The starting design is a nanobody that sits across a helical patch and neighbouring loops of its target, a DUF4440 domain-containing protein from Pseudomonadota. All structures and binding effects described here are inferred by computation, not measured.

Target sequence: MVGYDSEAVAQQIRAEFDRYEAALVGNDVAALIGFFRPDAQAIRMMTGSGLYGIEEIANFRKTRDATDMARDLLRVEIRVLAADIAVATAEYRRTGSGLNGAQTQVWQRGPEGWKIACAHVSLEG

Starting nanobody: QGQLVESGGGLVQPGGSLRLSCADAGDLFRYFYMAWYRQAPGKERELVARISTDGSPKYADFVKGRFTISRDNAKSTLYLQMNSLKPEDTAMYYCARLGFGGERIEDAYWGQGTRVTVSA

Computed backbone of the complex, before any changes:
Amino acid sequence: MVGYDSEAVAQQIRAEFDRYEAALVGNDVAALIGFFRPDAQAIRMMTGSGLYGIEEIANFRKTRDATDMARDLLRVEIRVLAADIAVATAEYRRTGSGLNGAQTQVWQRGPEGWKIACAHVSLEG
Amino acid sequence: QGQLVESGGGLVQPGGSLRLSCADAGDLFRYFYMAWYRQAPGKERELVARISTDGSPKYADFVKGRFTISRDNAKSTLYLQMNSLKPEDTAMYYCARLGFGGERIEDAYWGQGTRVTVSA
């Protein structure tokens, strides 16, 4: 809405991004699933394929090999698009393998808080 | 996602108690906000209580401390303890898995319902 404070939204999204990052590094499966909108509209893309809906995302998190999840954040950018929509992007390097990656997260505010509506992760192969 | 199946409804006298249960057949129960709604004849469905993934409850004003919502994530089961029941509590009670819109009925996934009748 015209009267929203984009700096405040950006700060909220940075806080959510940091919580997601901590959950990712610690492989907190329940938290990682809970960051996504809990319905069929959630999307997580990866190189060559995608996960459509919270069920596929949850199954992926439960079965993923988490041995190389730690990463250094090389650059983080947040763009507020509306009072209830923002984009967070990260460039990163996995500390174990040294592979560079990038991630885009589209955050959407619902009545119960900010959720990831769509994410795309690419990792250098 | 699994089906939601409510149970525990029935006929009870004013002042009585009932415990409603809702079993989620799927394995993703713990990741969803859950709620109980009710619908009396000729009325719209209304929120009774909702509960977050960590167990934090929210109640409709008409509950006034008489009902307690809880969840058991290990058993994939949602509960509603209903005490001090009144005739105006007579309704179909529905378990709901909340979608992104939260309390909007268009966004929820619904169970079949269980009937509660409070009558002398």

Numbering is sequential along each chain, not by an antibody scheme. In the binder's CDR1 loop, Asp27 forms a salt bridge with target Lys62, Leu28 rests against Glu55 and Ala58, Tyr31 against Ala30 and Ile33, and Phe32 against Pro38 and Ile54. Binder Tyr33 and CDR2's Arg50 meet target Glu112, while framework Gln1 makes a backbone hydrogen bond to target Glu55. From CDR3, Phe100 nestles among target Arg37, Gln108, Arg109, Gly110 and Lys115, with a backbone hydrogen bond to Asp39. All mutations are in the binder.

Round 1 combines Tyr31His, Gly99Leu and Gly101Glu, and predicted binding is greatly reduced. Histidine offers target Ala30 and Ile33 a smaller, more polar ring, and replacing the glycines may restrict CDR3. The variant cannot be placed reliably, so both explanations are tentative.

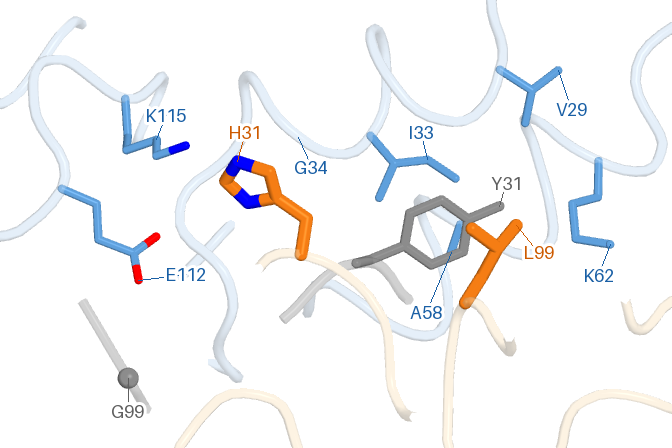
Tyr31His and Gly99Leu near target Ile33, Gly34 and Glu112, with old side chains gray, new ones orange and target residues blue. In every panel, a dashed line is a polar contact in that particular model; the text follows the consensus of the predictions, so the two can differ.

Round 2 tries Tyr31Phe, Leu98Trp and Gly102Ala, which are predicted to destabilize the complex severely. Binder Leu98 and Gly102 only graze target Pro38 and Pro111, respectively, so added bulk might disturb CDR3 itself. No dependable arrangement emerges to check this.

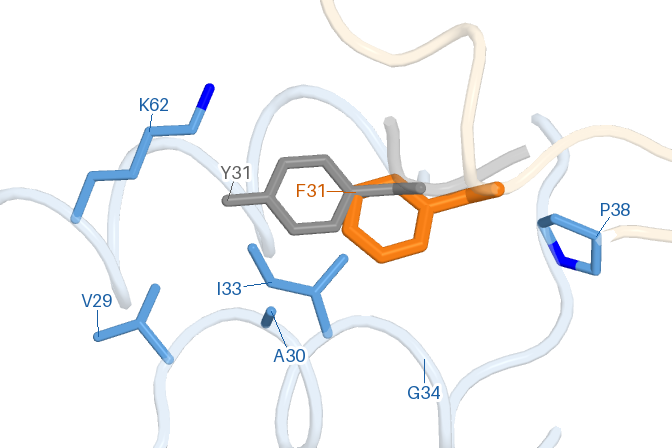
Tyr31Phe beside target Ala30, Ile33 and Gly34.

With Phe32Ser, Phe100Tyr and Gly102Ala in round 3, the modelled interaction gets much weaker. Serine removes the ring that covers target Pro38 and Ile54, while tyrosine adds a hydroxyl in close quarters. Either could be costly, but the new contacts are unresolved.

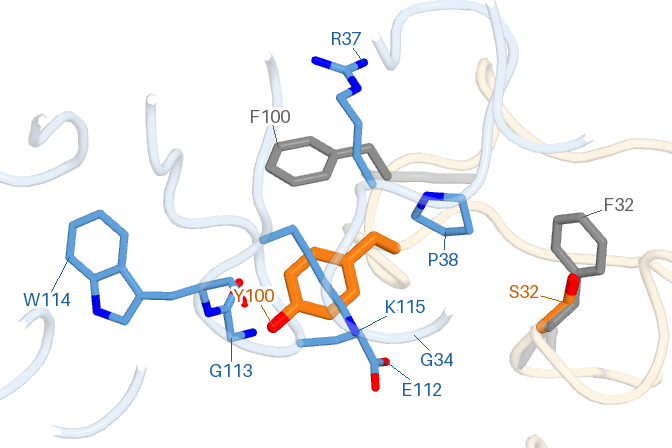
Phe100Tyr and Phe32Ser, laid onto the earlier pose, with target Arg37, Pro38 and Lys115.

Round 4 makes Leu28Gly alone, and the variant is predicted to bind far worse. Without the leucine lying against target Glu55 and Ala58, the nanobody finds no convincing placement. Glycine probably both removes nonpolar contact and loosens CDR1.

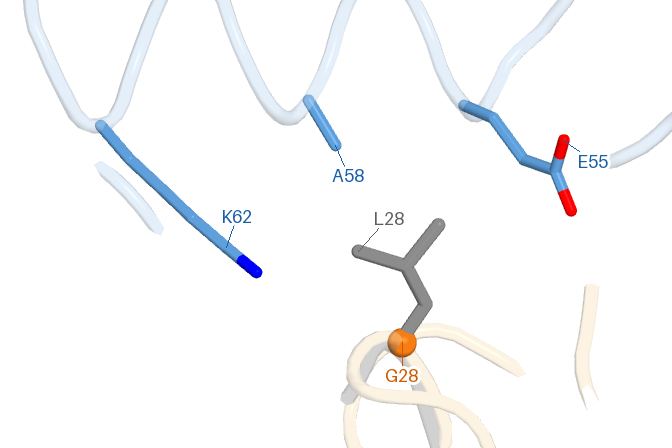
Leu28Gly, overlaid on the earlier pose, with target Glu55, Ala58 and Lys62.

In round 5, Tyr33Leu is predicted to strengthen binding. Tyrosine lies against target Glu112, whereas leucine also reaches Pro111, whose nonpolar ring suits an aliphatic partner. Binder Ser52 gains a hydrogen bond to Glu112 and Leu28 reaches target Ile54, though Phe100 loses its bond to target Asp39. The smaller residue may let the target loop settle closer. This variant becomes the running best.

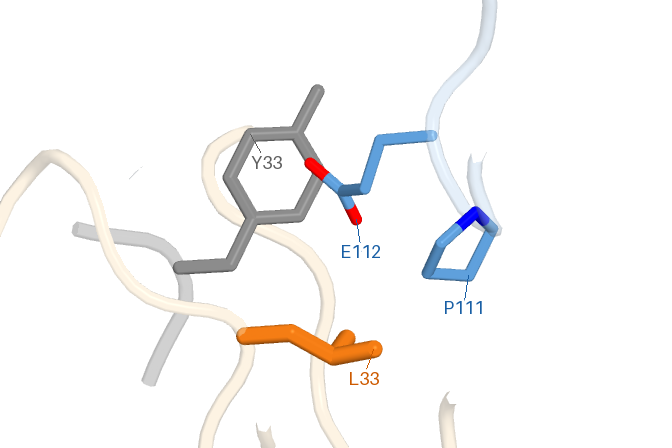
Tyr33Leu next to target Pro111 and Glu112.

Round 6 adds Tyr31Trp and Phe100Ile to that design, and predicted binding falls sharply. Tryptophan may crowd target Ala30, Ile33 and Gly34, while branched isoleucine cannot reproduce the flat ring lying along target Gln108 to Gly110. Where this variant would sit is unclear.

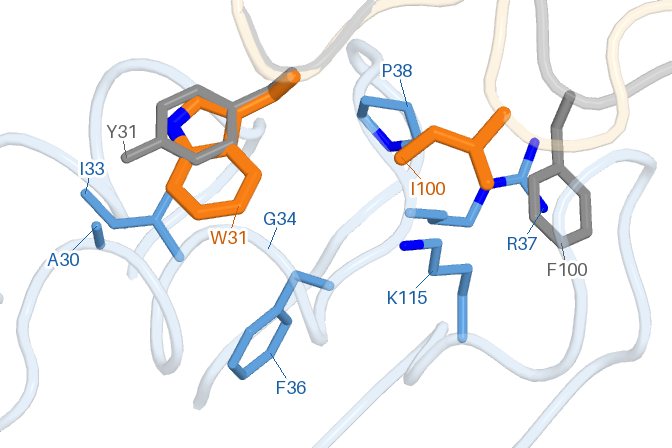
Phe100Ile and Tyr31Trp, superimposed on the earlier pose, with target Ala30, Ile33, Arg37 and Lys115.

Thr53Asn and Phe100Asn, in round 7, are predicted to weaken binding greatly. In the running best, binder Thr53 hydrogen-bonds to target Glu112 through both backbone and side chain. Asparagine could upset that geometry, and at binder position 100 it replaces a broad nonpolar surface with a small polar one. No trustworthy structure separates these possibilities.

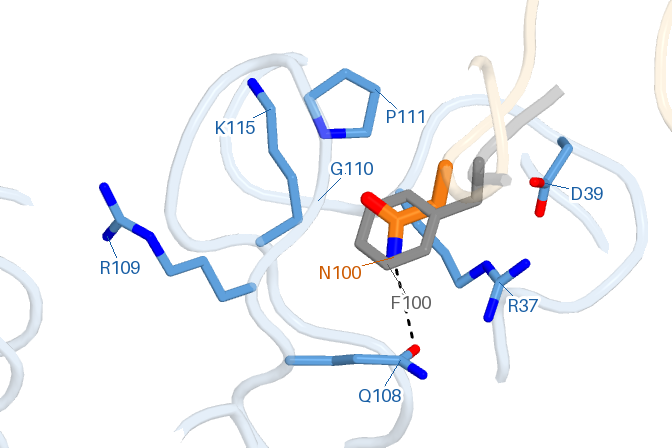
Phe100Asn among target Arg37, Asp39, Gln108 and Lys115.

Round 8 brings Ser52Thr, Thr53Ser and Gly101Leu, and the modelled interaction gets stronger. Binder residue 52 trades its hydrogen bond to target Glu112 for packing, while Ser53 keeps a hydroxyl and the bonds threonine made. Leu101 merely brushes target Gln108 to Pro111. Elsewhere, binder Tyr31 gains a hydrogen bond to the backbone of target Ala30, and Phe100 meets target Pro38 and recovers its bond to Asp39. The benefit may come from this wider settling, and no single mutation can be credited. All three are carried forward.

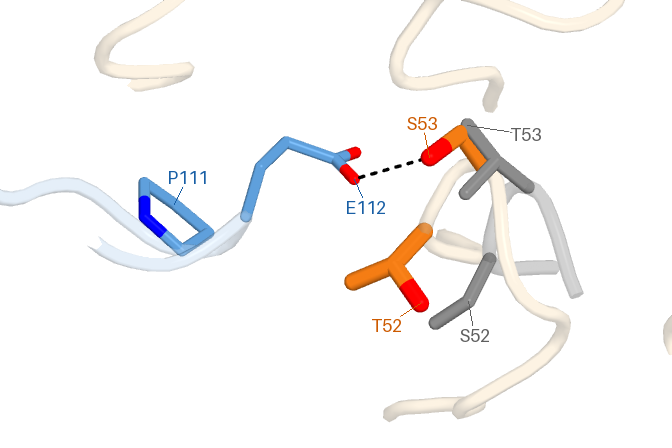
Thr53Ser and Ser52Thr alongside target Pro111 and Glu112.

Round 9 tests Leu28Lys, which is predicted to destabilize the complex greatly. Leucine now touches target Ile54, Glu55 and Ala58. Lysine might seem a partner for Glu55, but it yields no reliable binding geometry. Together with the glycine result, this suggests a need for nonpolar bulk, and nearby target Lys62 may also repel the charge.

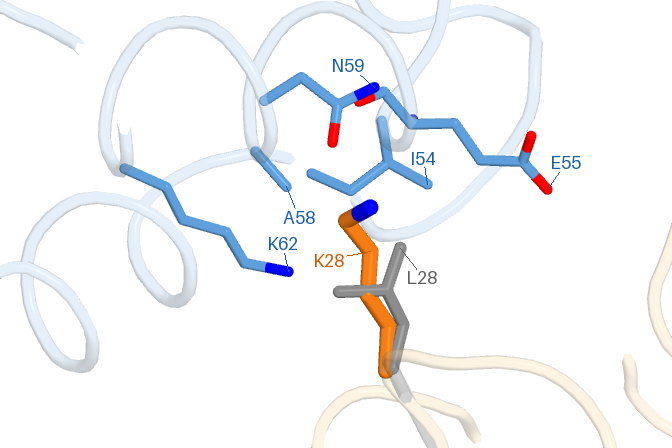
Leu28Lys, laid onto the earlier pose, with target Ile54, Glu55, Ala58 and Lys62.

In round 10, the variant carrying Tyr31Trp and Phe32Trp is predicted to bind much worse. Binder Trp31 still covers target Ala30, Ile33 and Gly34 but loses the hydrogen bond to Ala30. Binder Trp32 keeps target Pro38 and Ile54 and adds Asp39. The extra contact apparently cannot offset the missing bond or the strain of fitting larger rings.

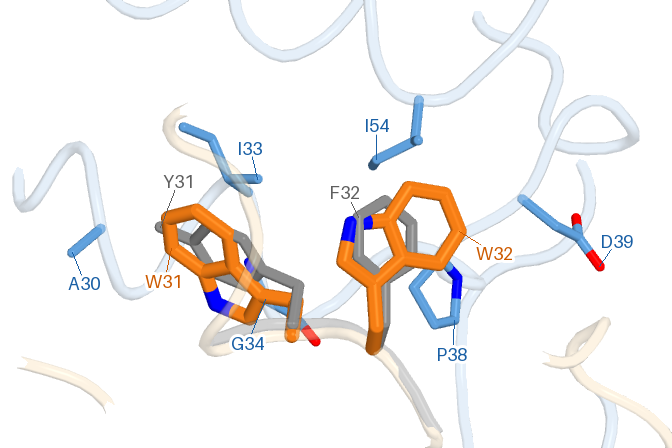
Tyr31Trp and Phe32Trp with target Ala30, Ile33, Pro38 and Ile54.

Round 11 introduces Arg30Gln and Asp54Ser, and predicted binding is improved. Binder residue 30 gives up a glancing touch on target Ala30, and Ser54 picks up an equally faint one on target Glu112. These contacts do not explain the gain, though removing a negative charge near Glu112 might help. Both mutations join the running best.

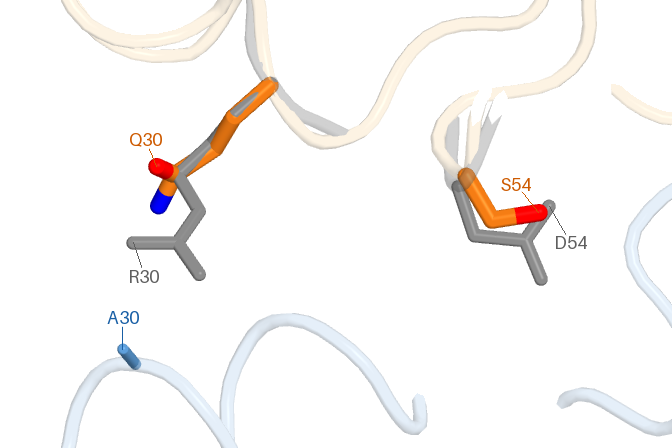
Asp54Ser and Arg30Gln, shown with target Ala30.

Round 12 pairs Asp27Lys with Leu28Trp, and the modelled interaction gets far weaker. The first puts a positive charge where aspartate pairs with target Lys62, and the second puts a large ring where leucine meets Glu55 and Ala58. Repulsion and crowding are plausible, although the variant's position is too uncertain to show either.

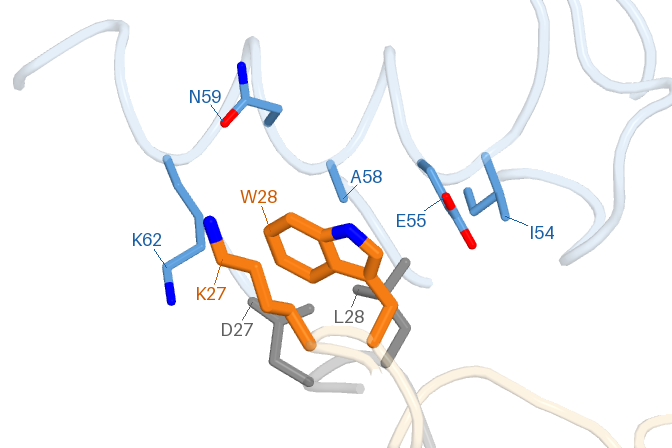
Leu28Trp and Asp27Lys near target Glu55, Ala58 and Lys62.

Phe32Trp and Thr52Gly, in round 13, are predicted to weaken binding. Tryptophan meets the same target residues as phenylalanine, Pro38 and Ile54, while glycine scarcely reaches Glu112. Binder Tyr31 gains packing against target Ala30, but Leu33 and Arg50 both lose target Pro111. Threonine may therefore help hold this loop, though the larger ring could share the blame.

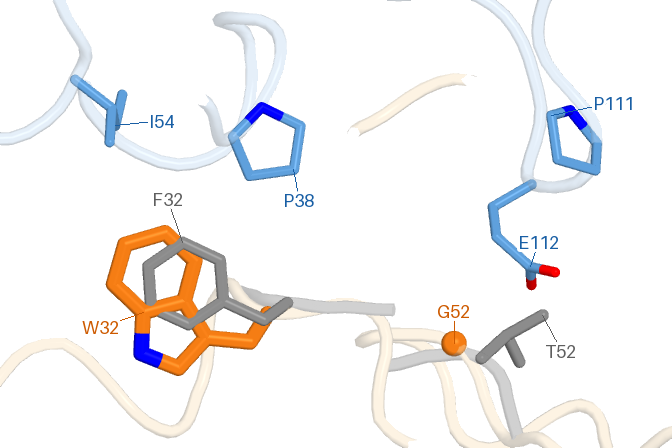
Phe32Trp and Thr52Gly with target Pro38, Ile54, Pro111 and Glu112.

After Tyr31Arg and Phe100Leu in round 14, predicted binding is heavily reduced. Arginine brings charge to the largely nonpolar patch at target Ile33 and Gly34. Leucine stays hydrophobic but may not fill phenylalanine's place among target Arg37, Pro38 and Gln108 to Gly110. No credible placement is found to test either idea.

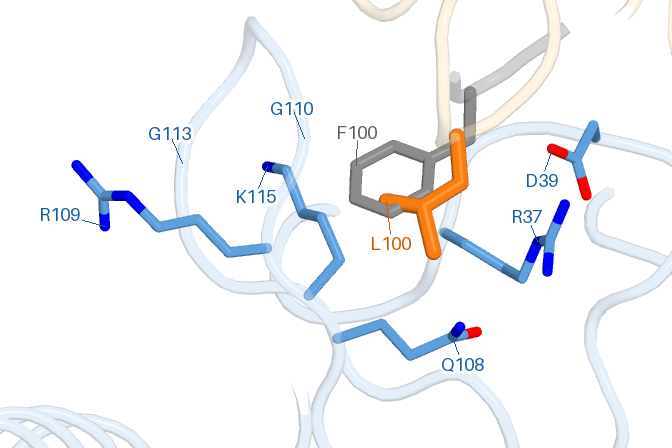
Phe100Leu amid target Arg37, Gln108, Gly110 and Lys115.

Round 15 makes Tyr31Phe and Thr52Ser, and the design is predicted to bind worse. Phenylalanine lies against target Ala30, Ile33 and Gly34 but has no hydroxyl for the hydrogen bond. Serine still touches target Glu112, yet binder Leu33 and Arg50 again lose target Pro111. That loss accompanies both replacements of Thr52, hinting that its methyl group supports the local packing.

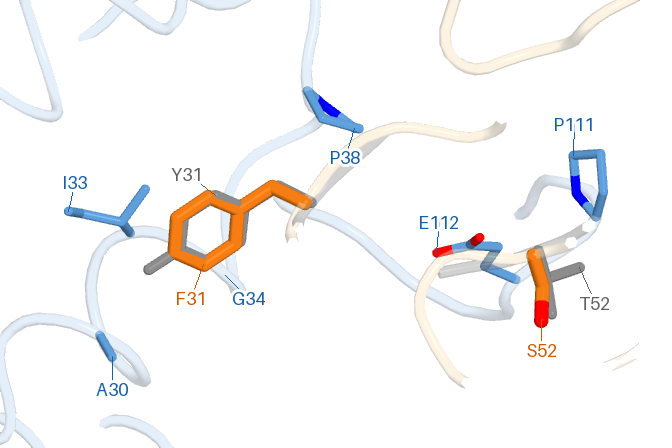
Tyr31Phe and Thr52Ser with target Ala30, Ile33, Pro111 and Glu112.

In round 16, Asp27Trp, Leu28Phe and Tyr31Ile are predicted to destabilize the complex severely. They remove the charge that pairs with target Lys62 and the hydroxyl that bonds to Ala30, and enlarge the residue facing Ala58. Added hydrophobic surface seems a poor substitute, though the new contacts cannot be assigned.

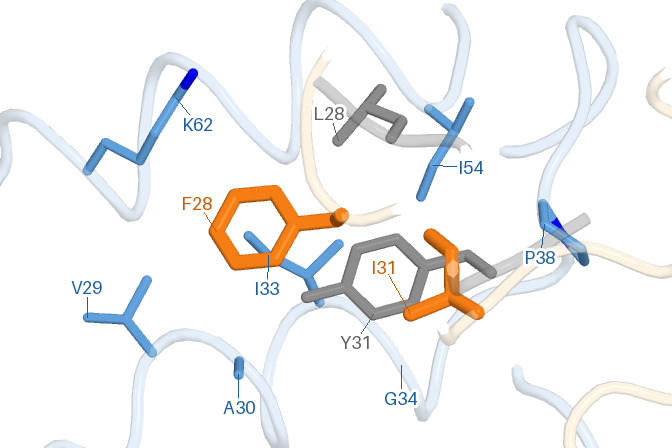
Leu28Phe and Tyr31Ile near target Ala30, Ile33, Ile54 and Lys62.

The best design overall comes from round 11 and carries Arg30Gln, Tyr33Leu, Ser52Thr, Thr53Ser, Asp54Ser and Gly101Leu. It is predicted to bind far better than the start, with moderate confidence in the modelled interface.

Final nanobody: QGQLVESGGGLVQPGGSLRLSCADAGDLFQYFLMAWYRQAPGKERELVARITSSGSPKYADFVKGRFTISRDNAKSTLYLQMNSLKPEDTAMYYCARLGFLGERIEDAYWGQGTRVTVSA

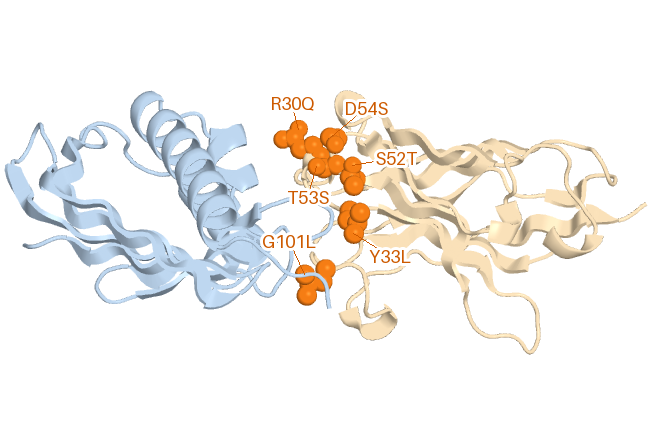
The whole final complex, with the target pale blue, the binder pale orange and side chains that differ from the start as orange spheres.

Against this target's helices, the predictions favor a binder with acidic Asp27 for target Lys62, medium-sized nonpolar Leu28 for Glu55 and Ala58, and Tyr31, whose ring covers Ile33 and Gly34 while its hydroxyl bonds to Ala30. They also favor keeping binder Phe32 against target Pro38 and Ile54, and Phe100 between target Arg37 and the stretch from Gln108 to Lys115. Of these binder positions, only Leu28 is tested alone.

At the target's Pro111 and Glu112, the predictions favor compact binder side chains: aliphatic Leu33, branched Thr52 and a small hydroxyl at 53, perhaps with no negative charge at 54. They argue against glycine or lysine at binder position 28 and, on the evidence of combined mutations, against tryptophan in CDR1 or giving up Asp27, Tyr31 or Phe100.